# Mutations in a minibinder against a DinB family protein

The target is a DinB family protein from a Chloroflexota bacterium.

Target sequence: MTTRAELIQQLDAAYEDYRSAVAGLDEPHFDKKWLAGQWGAREITAHITGWLGTLAGGLERMSRGEKPAPEGEDWTVPDPYNATFASHAKGKKHAQILEELEHGMDSFKKAAMMVPEERYGDGKTANRIFDGAGIEHFAEHAAVIRLWRNREGI

Starting minibinder: SMTLKERLAAENEARIEELEEAIADDPDNEIFKGNAEHAKASLEVLDGTKTLDDLFDLVEKTPVDPDLAATLLVDMAAYEEEQREKQ

This is the structural model for those sequences.
């Protein structure tokens, strides 16, 4: 059974994997749009940060005995959220976007500690939040960035 | 137990069914249409009539939800790697 500490360890590893996938990209390659004609590493990073922040808020709500998603929101329909989060990259330098990702990690982990250990376990909501906000999210986008870099020779 | 090919095919077939219903309800939605187009292209990678490179070309040129596109590219890359390991 996966503990809270093990989930945090897996999340940190996934974050480091993502950082290694974008490591060495200069500003033009960080900015290049190649995923869905609309996104590149810049937008991918910003939208991961957006979900980390949103789901950190979900964990905080759970710690108060509330449902993760606010009334009237449906996080299983990601399209409007993804577009909004990607737009947060506009006008920022690549170093700032990566700094904000790191801040999002810190906020998420802080929120995760607010949820008691008993609320973690296979199939539980907190575990799905860790997977969706971070572990799977980082792993998948690190992989797709590496596929793109390999295809580009960079 | 299901093979990777069978699982990925079933996932994309289900996705296409859901998208065709969504398109019927919102026929001007370019993202729904693009999502369906990419799922169909993924089935063609699985049946050997397209390559991962063909899917990458489609992803770069046509509207699609970026998270779905990432999923499909990663899945088809895993499928191609499995095929190489069997040779």
């Amino acid at each position: 059974m996966t503990t809270r500490a093990e989930l945090i360890q897996q999340l940190d590893a996934a974050y480091e994997d993502y950082r290694s996938a974008v490591a060495g990209l200069d500003e033009p390659h960080f900015d290049k749009k190649w995923l869905a004609g609309q996104w590149g590493a810049r937008e991918i990073t910003a939208h991961i940060t957006g979900w980390l922040g949103t789901l950190a808020g979900g964990l905080e709500r759970m710690s108060r005995g509330e449902k993760p998603a606010p009334e009237g929101e449906d996080w299983t329909v990601p399209d409007p959220y993804n577009a909004t989060f990607a737009s947060h990259a506009k006008g920022k330098k690549h170093a700032q976007i990566l700094e904000e990702l790191e801040h999002g990690m810190d906020s998420f982990k802080k929120a995760a500690m607010m949820v008691p250990e008993e609320r973690y376990g296979d199939g539980k909501t907190a575990n799905r939040i860790f997977d969706g906000a971070g572990i799977e999210h980082f792993a998948e986008h690190a992989a797709v960035i590496r596929l793109w870099r390999n295809r580009e020779g960079i | 137990s299901m093979t990777l090919k069978e699982r990925l095919a079933a996932e994309n077939e289900a996705r296409i069914e859901e998208l065709e219903e969504a398109i019927a309800d919102d026929p001007d939605n370019e993202i729904f249409k693009g999502n369906a187009e990419h799922a169909k292209a993924s089935l063609e990678v699985l049946d050997g009539t397209k390559t991962l490179d063909d899917l990458f070309d489609l992803v770069e040129k046509t509207p699609v939800d970026p998270d779905l596109a990432a999923t499909l590219l990663v899945d088809m890359a895993a499928y191609e790697e499995e095929q190489r390991e069997k040779q």

All structures and binding effects described here are computed predictions, and none has been measured.

## Pro66→Ser

Pro66→Ser gives a predicted loss against the starting design, which remains the working design. In the binder's fourth helix, Pro66 rests against Leu35, Ala36 and Trp39 of a target loop. Serine still reaches Leu35 and Trp39 but loses Ala36. A small polar side chain probably fills this site less well than the rigid, nonpolar ring.

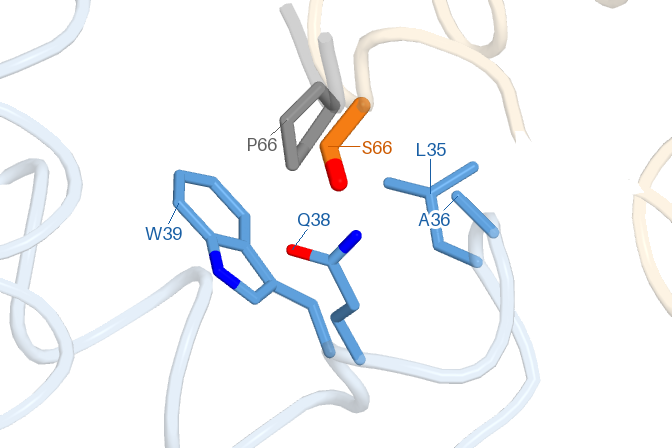
Binder Pro66→Ser, with the old side chain in gray, the new one in orange, and target Leu35, Ala36, Gln38 and Trp39 in blue. Here and below, any dashes link polar atoms that lie close in one sampled model; the text goes by what most predictions agree on, which may be fewer bonds.

## Pro66→Trp

With Pro66→Trp, the predicted loss is large, so proline stays. Tryptophan also gives up target Ala36, while keeping Leu35 and Trp39 and extending to His47, Asn82 and His141. Binder Asp67 now lies near the like charge of target Glu140. The bulky ring may disturb the local fit more than its added contacts can repay.

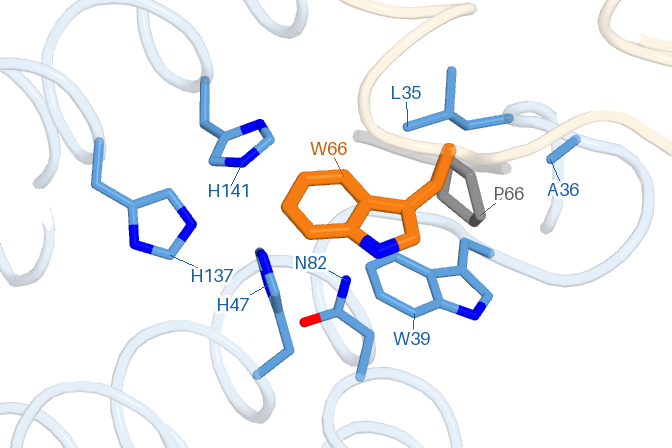
Binder Pro66→Trp with target Leu35, Ala36, Trp39, His47, Asn82, His137 and His141.

## Ala70→Val

Ala70→Val leaves predicted binding essentially unchanged and is not kept. Alanine, in the fourth helix, touches target Val144, and valine adds Leu35, Glu140 and His141. There appears to be room for a small branched side chain, but little reward for filling it.

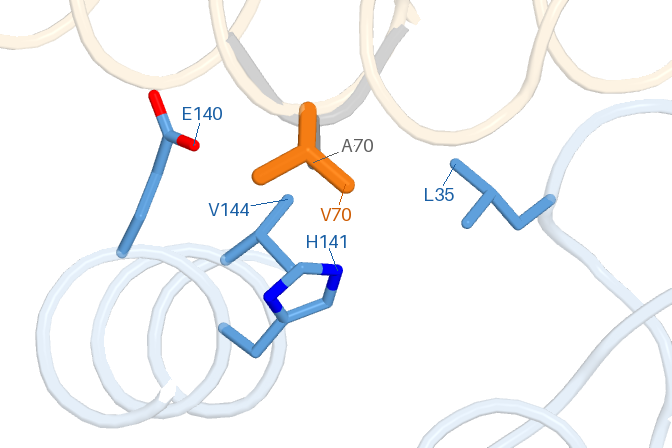
Binder Ala70→Val with target Leu35, Glu140, His141 and Val144.

## Thr71→Arg

Thr71→Arg brings a predicted gain and becomes part of the working design. This fourth-helix threonine hydrogen-bonds to target Glu140. Arginine lies against the same glutamate and forms a salt bridge with it, a pairing of opposite charges that plausibly explains the improvement.

Contacts also shift nearby. Binder Thr62 gains a backbone hydrogen bond with target Gly37, binder Ala69 meets target Leu35, and binder Pro66 exchanges Leu35 for target Asn82.

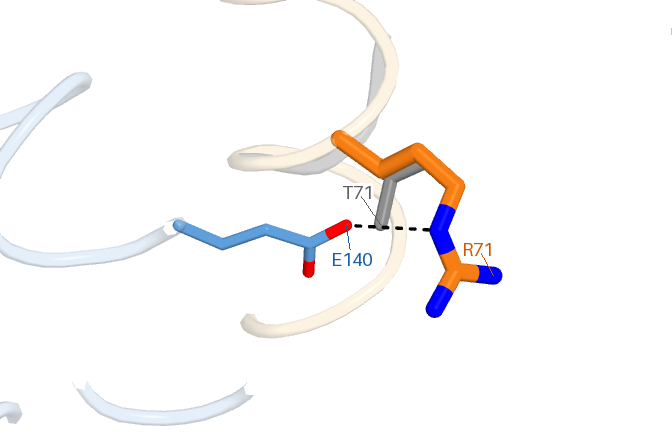
Binder Thr71→Arg with target Glu140.

## Pro66→Thr

A large predicted loss follows Pro66→Thr, and the mutation is dropped. Proline now touches target Ala36, Trp39 and Asn82, of which threonine retains only Trp39. Binder Ile31, Thr62 and Ala69 also lose their contacts with target Asp79, Gly37 and Leu35, respectively. Serine, tryptophan and threonine all forfeit Ala36, suggesting that proline's shape and constrained backbone help seat the binder against the loop.

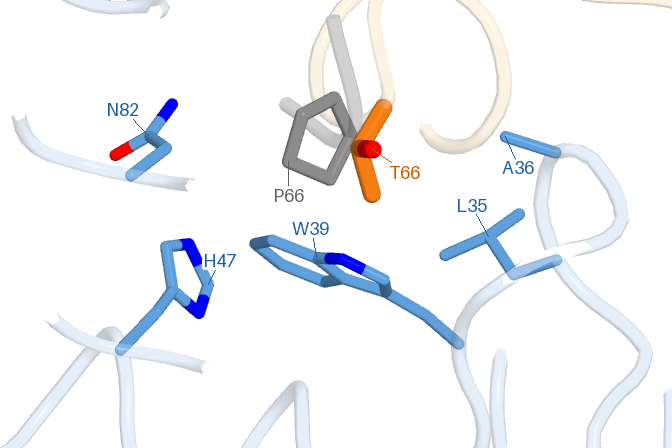
Binder Pro66→Thr with target Leu35, Ala36, Trp39, His47 and Asn82.

## Ala70→Tyr

Ala70→Tyr produces a large predicted loss, so alanine is retained. Tyrosine keeps target Val144, adds Glu140 and His141, and hydrogen-bonds to the glutamate. Elsewhere, binder Ile31, Thr62 and Pro66 part from target Asp79, Gly37 and Asn82. Since valine is tolerated here, the likely problem is size, with the aromatic ring pushing neighboring parts of the interface out of place.

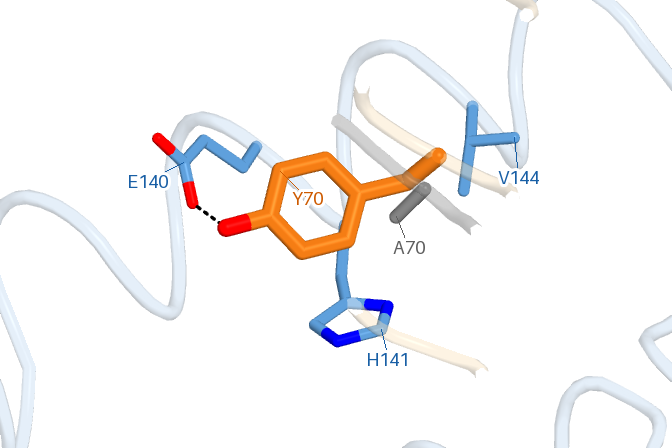
Binder Ala70→Tyr with target Glu140, His141 and Val144.

## Phe56→Ser

The design carrying Phe56→Ser shows a large predicted loss and is set aside. From the binder's third helix, phenylalanine nestles among target Trp34, Leu147, Trp148 and Arg151. Serine offers only a hydrogen bond to Arg151. Binder Val59 also loses its backbone hydrogen bonds to target Ala36 and Gly37, and binder Glu60 leaves Trp34. New contacts along the fourth helix do not compensate, which suggests that the ring anchors the binder in a largely hydrophobic pocket.

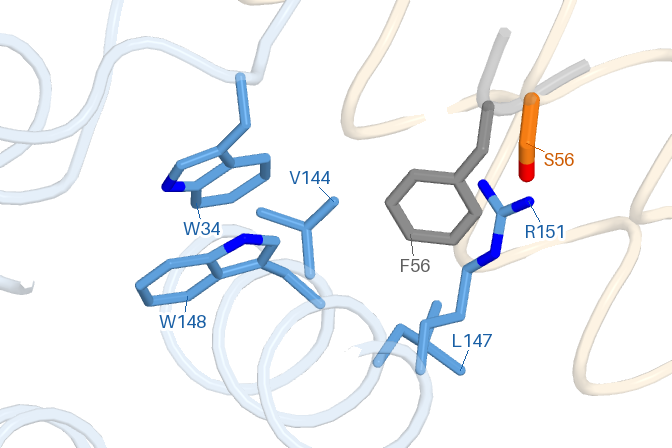
Binder Phe56→Ser with target Trp34, Val144, Leu147, Trp148 and Arg151.

## Asp57→Thr

Asp57→Thr makes no appreciable predicted difference, and the working design keeps aspartate. This third-helix residue forms a salt bridge with target Arg151, whereas threonine only grazes the arginine. The bridge may be dispensable because binder Asp53 and Glu60 also pair with Arg151.

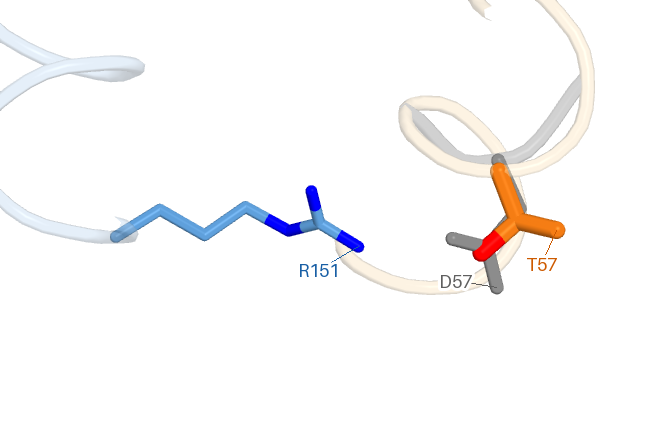
Binder Asp57→Thr with target Arg151.

## Asp65→Asn

For Asp65→Asn the result is a predicted loss, and aspartate stays. Located in the loop before the fourth helix, it hydrogen-bonds to target Asn82. Asparagine merely brushes target Pro78, Asp79 and Asn82, and binder Pro66 loses Asn82 as well. Removing a negative charge near Asp79 might seem helpful, but the hydrogen bond accepted by the carboxylate appears to matter more.

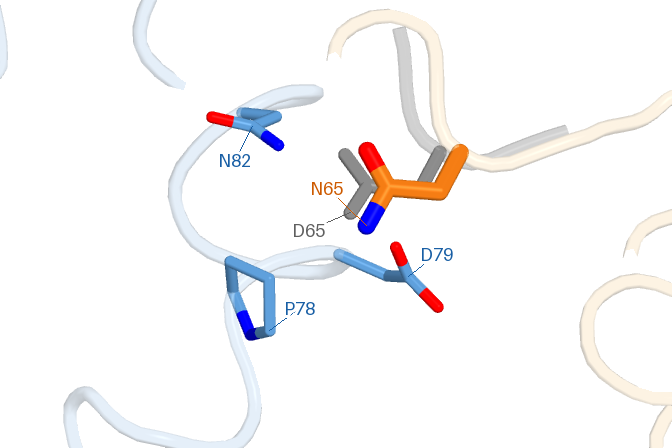
Binder Asp65→Asn with target Pro78, Asp79 and Asn82.

## Ala77→Arg

Ala77→Arg leads to a large predicted loss and is discarded. Both side chains touch target Leu147 from the fourth helix, but arginine finds no partner for its charge. Binder Thr62, Pro66 and Ala69 lose target Gly37, Asn82 and Leu35. A long, charged residue may sit poorly beside this leucine and shift the whole helix.

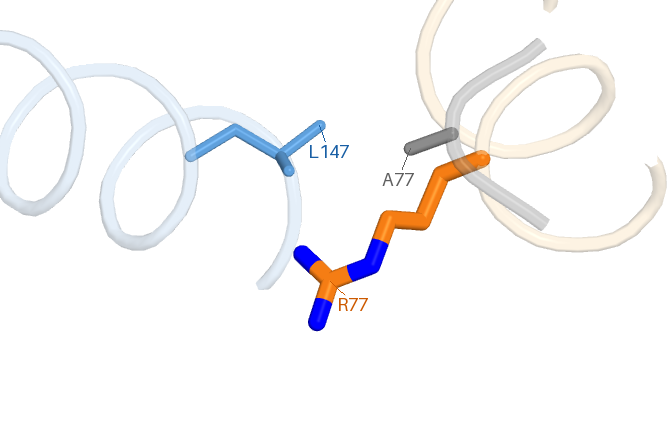
Binder Ala77→Arg with target Leu147.

## Ala69→Gln

A large predicted loss also results from Ala69→Gln, leaving the working design as it is. Glutamine preserves this fourth-helix position's contact with target Leu35. However, binder Glu60, Thr62 and Pro66 separate from target Trp34, Gly37 and Asn82. The longer polar side chain probably hinders a close approach to the target loop.

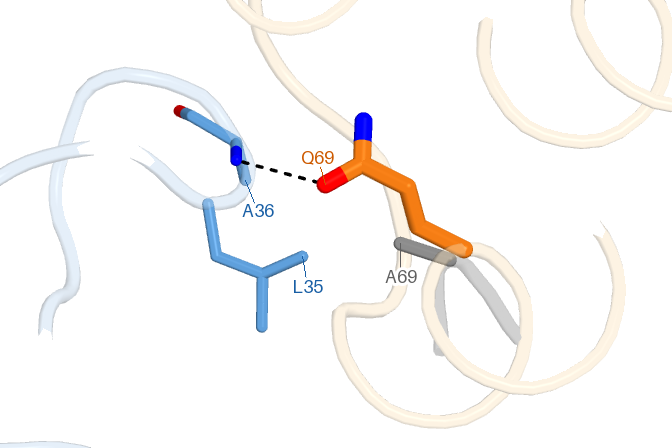
Binder Ala69→Gln with target Leu35 and Ala36.

## Val59→Asn

Val59→Asn yields a predicted gain and joins Arg71 in the working design. Valine, in the third helix, touches target Leu35 and makes backbone hydrogen bonds with Ala36 and Gly37. Asparagine preserves all of this and adds a side-chain hydrogen bond to the backbone of Ala36. Loops often expose backbone groups that a short amide can satisfy, and this bond seems to outweigh the lost contact between binder Glu60 and target Trp34.

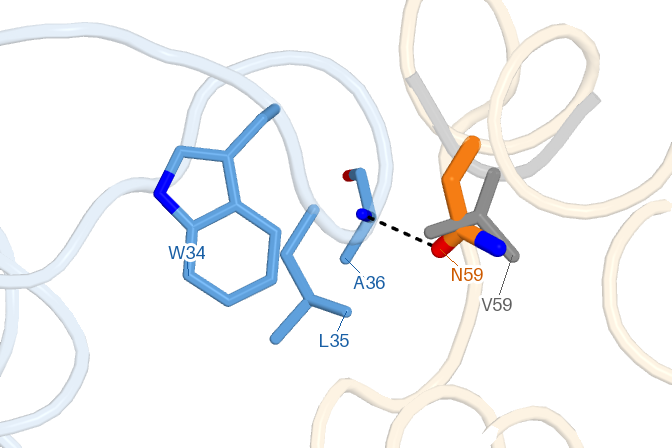
Binder Val59→Asn with target Trp34, Leu35 and Ala36.

## Ile31→Phe

Predicted binding holds about level with Ile31→Phe, which is not adopted. From the binder's second helix, either residue leans against target Asp79. A larger nonpolar surface presumably has little to offer this charged partner.

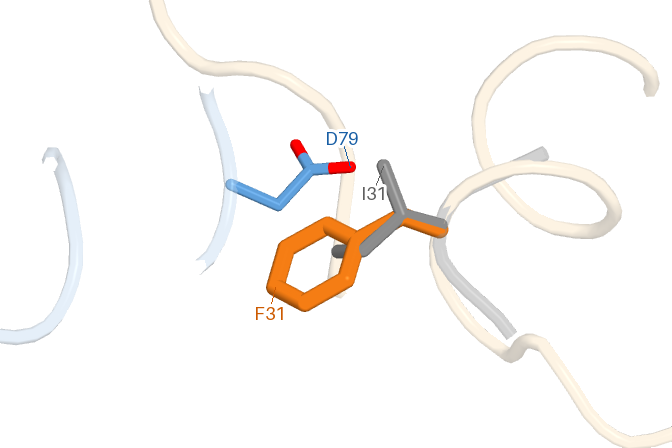
Binder Ile31→Phe with target Asp79.

## Leu73→Val

Leu73→Val is close to neutral in the prediction, and leucine stays. The shorter side chain still reaches target Val144 from the fourth helix, so this hydrophobic contact does not seem to need leucine's full length.

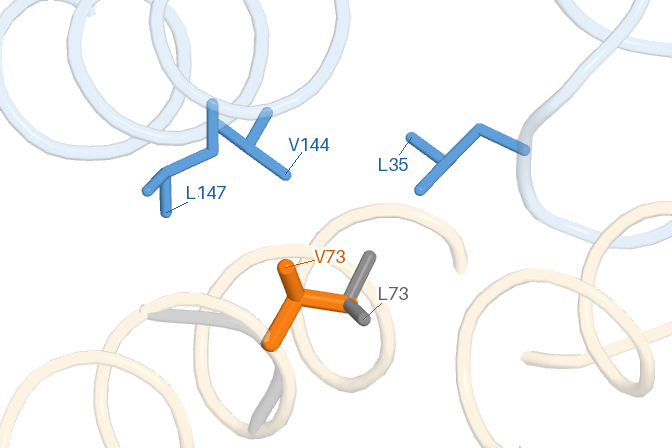
Binder Leu73→Val with target Leu35, Val144 and Leu147.

## Leu73→Met

Leu73→Met gives neither a clear predicted gain nor a loss, and is not carried forward. Methionine meets target Val144 just as leucine and valine do. The site apparently accepts nonpolar side chains of several shapes, branched or unbranched.

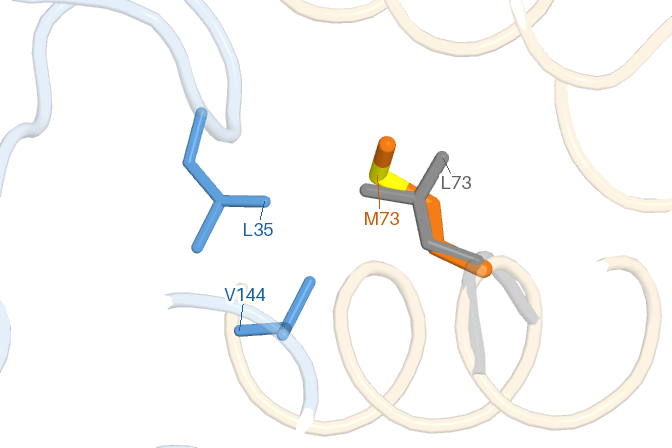
Binder Leu73→Met with target Leu35 and Val144.

## Val74→Leu

With Val74→Leu, predicted binding stays much the same, and valine is kept. Leucine maintains the fourth helix's contacts with target Ala143 and Val144 and adds Glu140, while binder Glu60 loses its salt bridge with target Arg151. These changes may offset each other, or both may be minor.

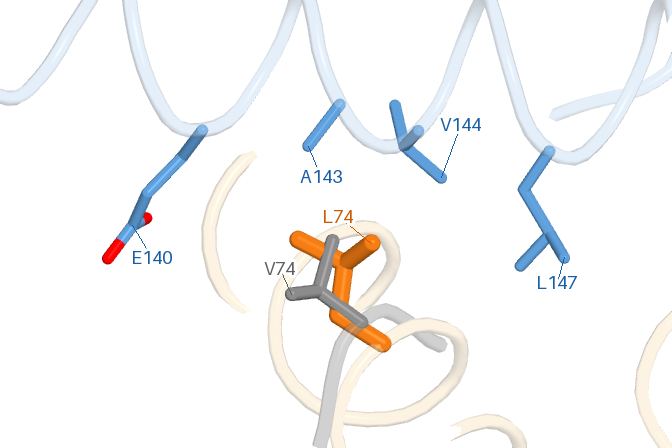
Binder Val74→Leu with target Glu140, Ala143, Val144 and Leu147.

## The resulting design

The best design combines Thr71→Arg and Val59→Asn. It shows a large predicted gain over the start, and its interface is modelled with confidence.

Final minibinder: SMTLKERLAAENEARIEELEEAIADDPDNEIFKGNAEHAKASLEVLDGTKTLDDLFDLNEKTPVDPDLAARLLVDMAAYEEEQREKQ

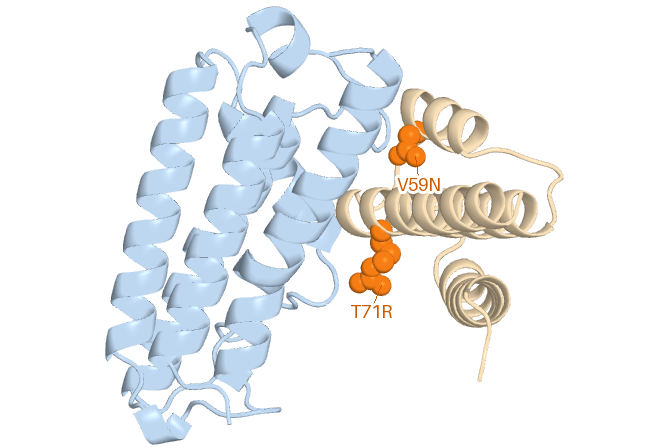
The final complex, with the target in pale blue, the binder in pale orange, and the side chains changed from the start as orange spheres.

## What this target wants from a binder

The predictions favor an aromatic anchor at binder position 56, among target Trp34, Leu147, Trp148 and Arg151, and proline at position 66, beside target Trp39. They also favor polar side chains with specific partners: arginine at 71 for target Glu140, asparagine at 59 for the backbone of target Ala36, and aspartate over asparagine at 65. Binder Asp67 hydrogen-bonds to target His47, His137 and His141 in the final model, although no mutation tests its contribution.

Along the fourth helix, the predictions favor small nonpolar residues at binder positions 69, 70 and 77, facing target Leu35, Val144 and Leu147. Positions 73 and 74 tolerate other aliphatic side chains, position 31 accepts phenylalanine, and position 57 can spare its salt bridge.

The changes to avoid are replacing binder Pro66, stripping the ring from Phe56, neutralizing Asp65, and putting long or bulky side chains where the alanines sit. Added contacts alone are a poor guide, since the predicted gains come with well-matched polar interactions that preserve the fit against the target's Leu35–Trp39 loop.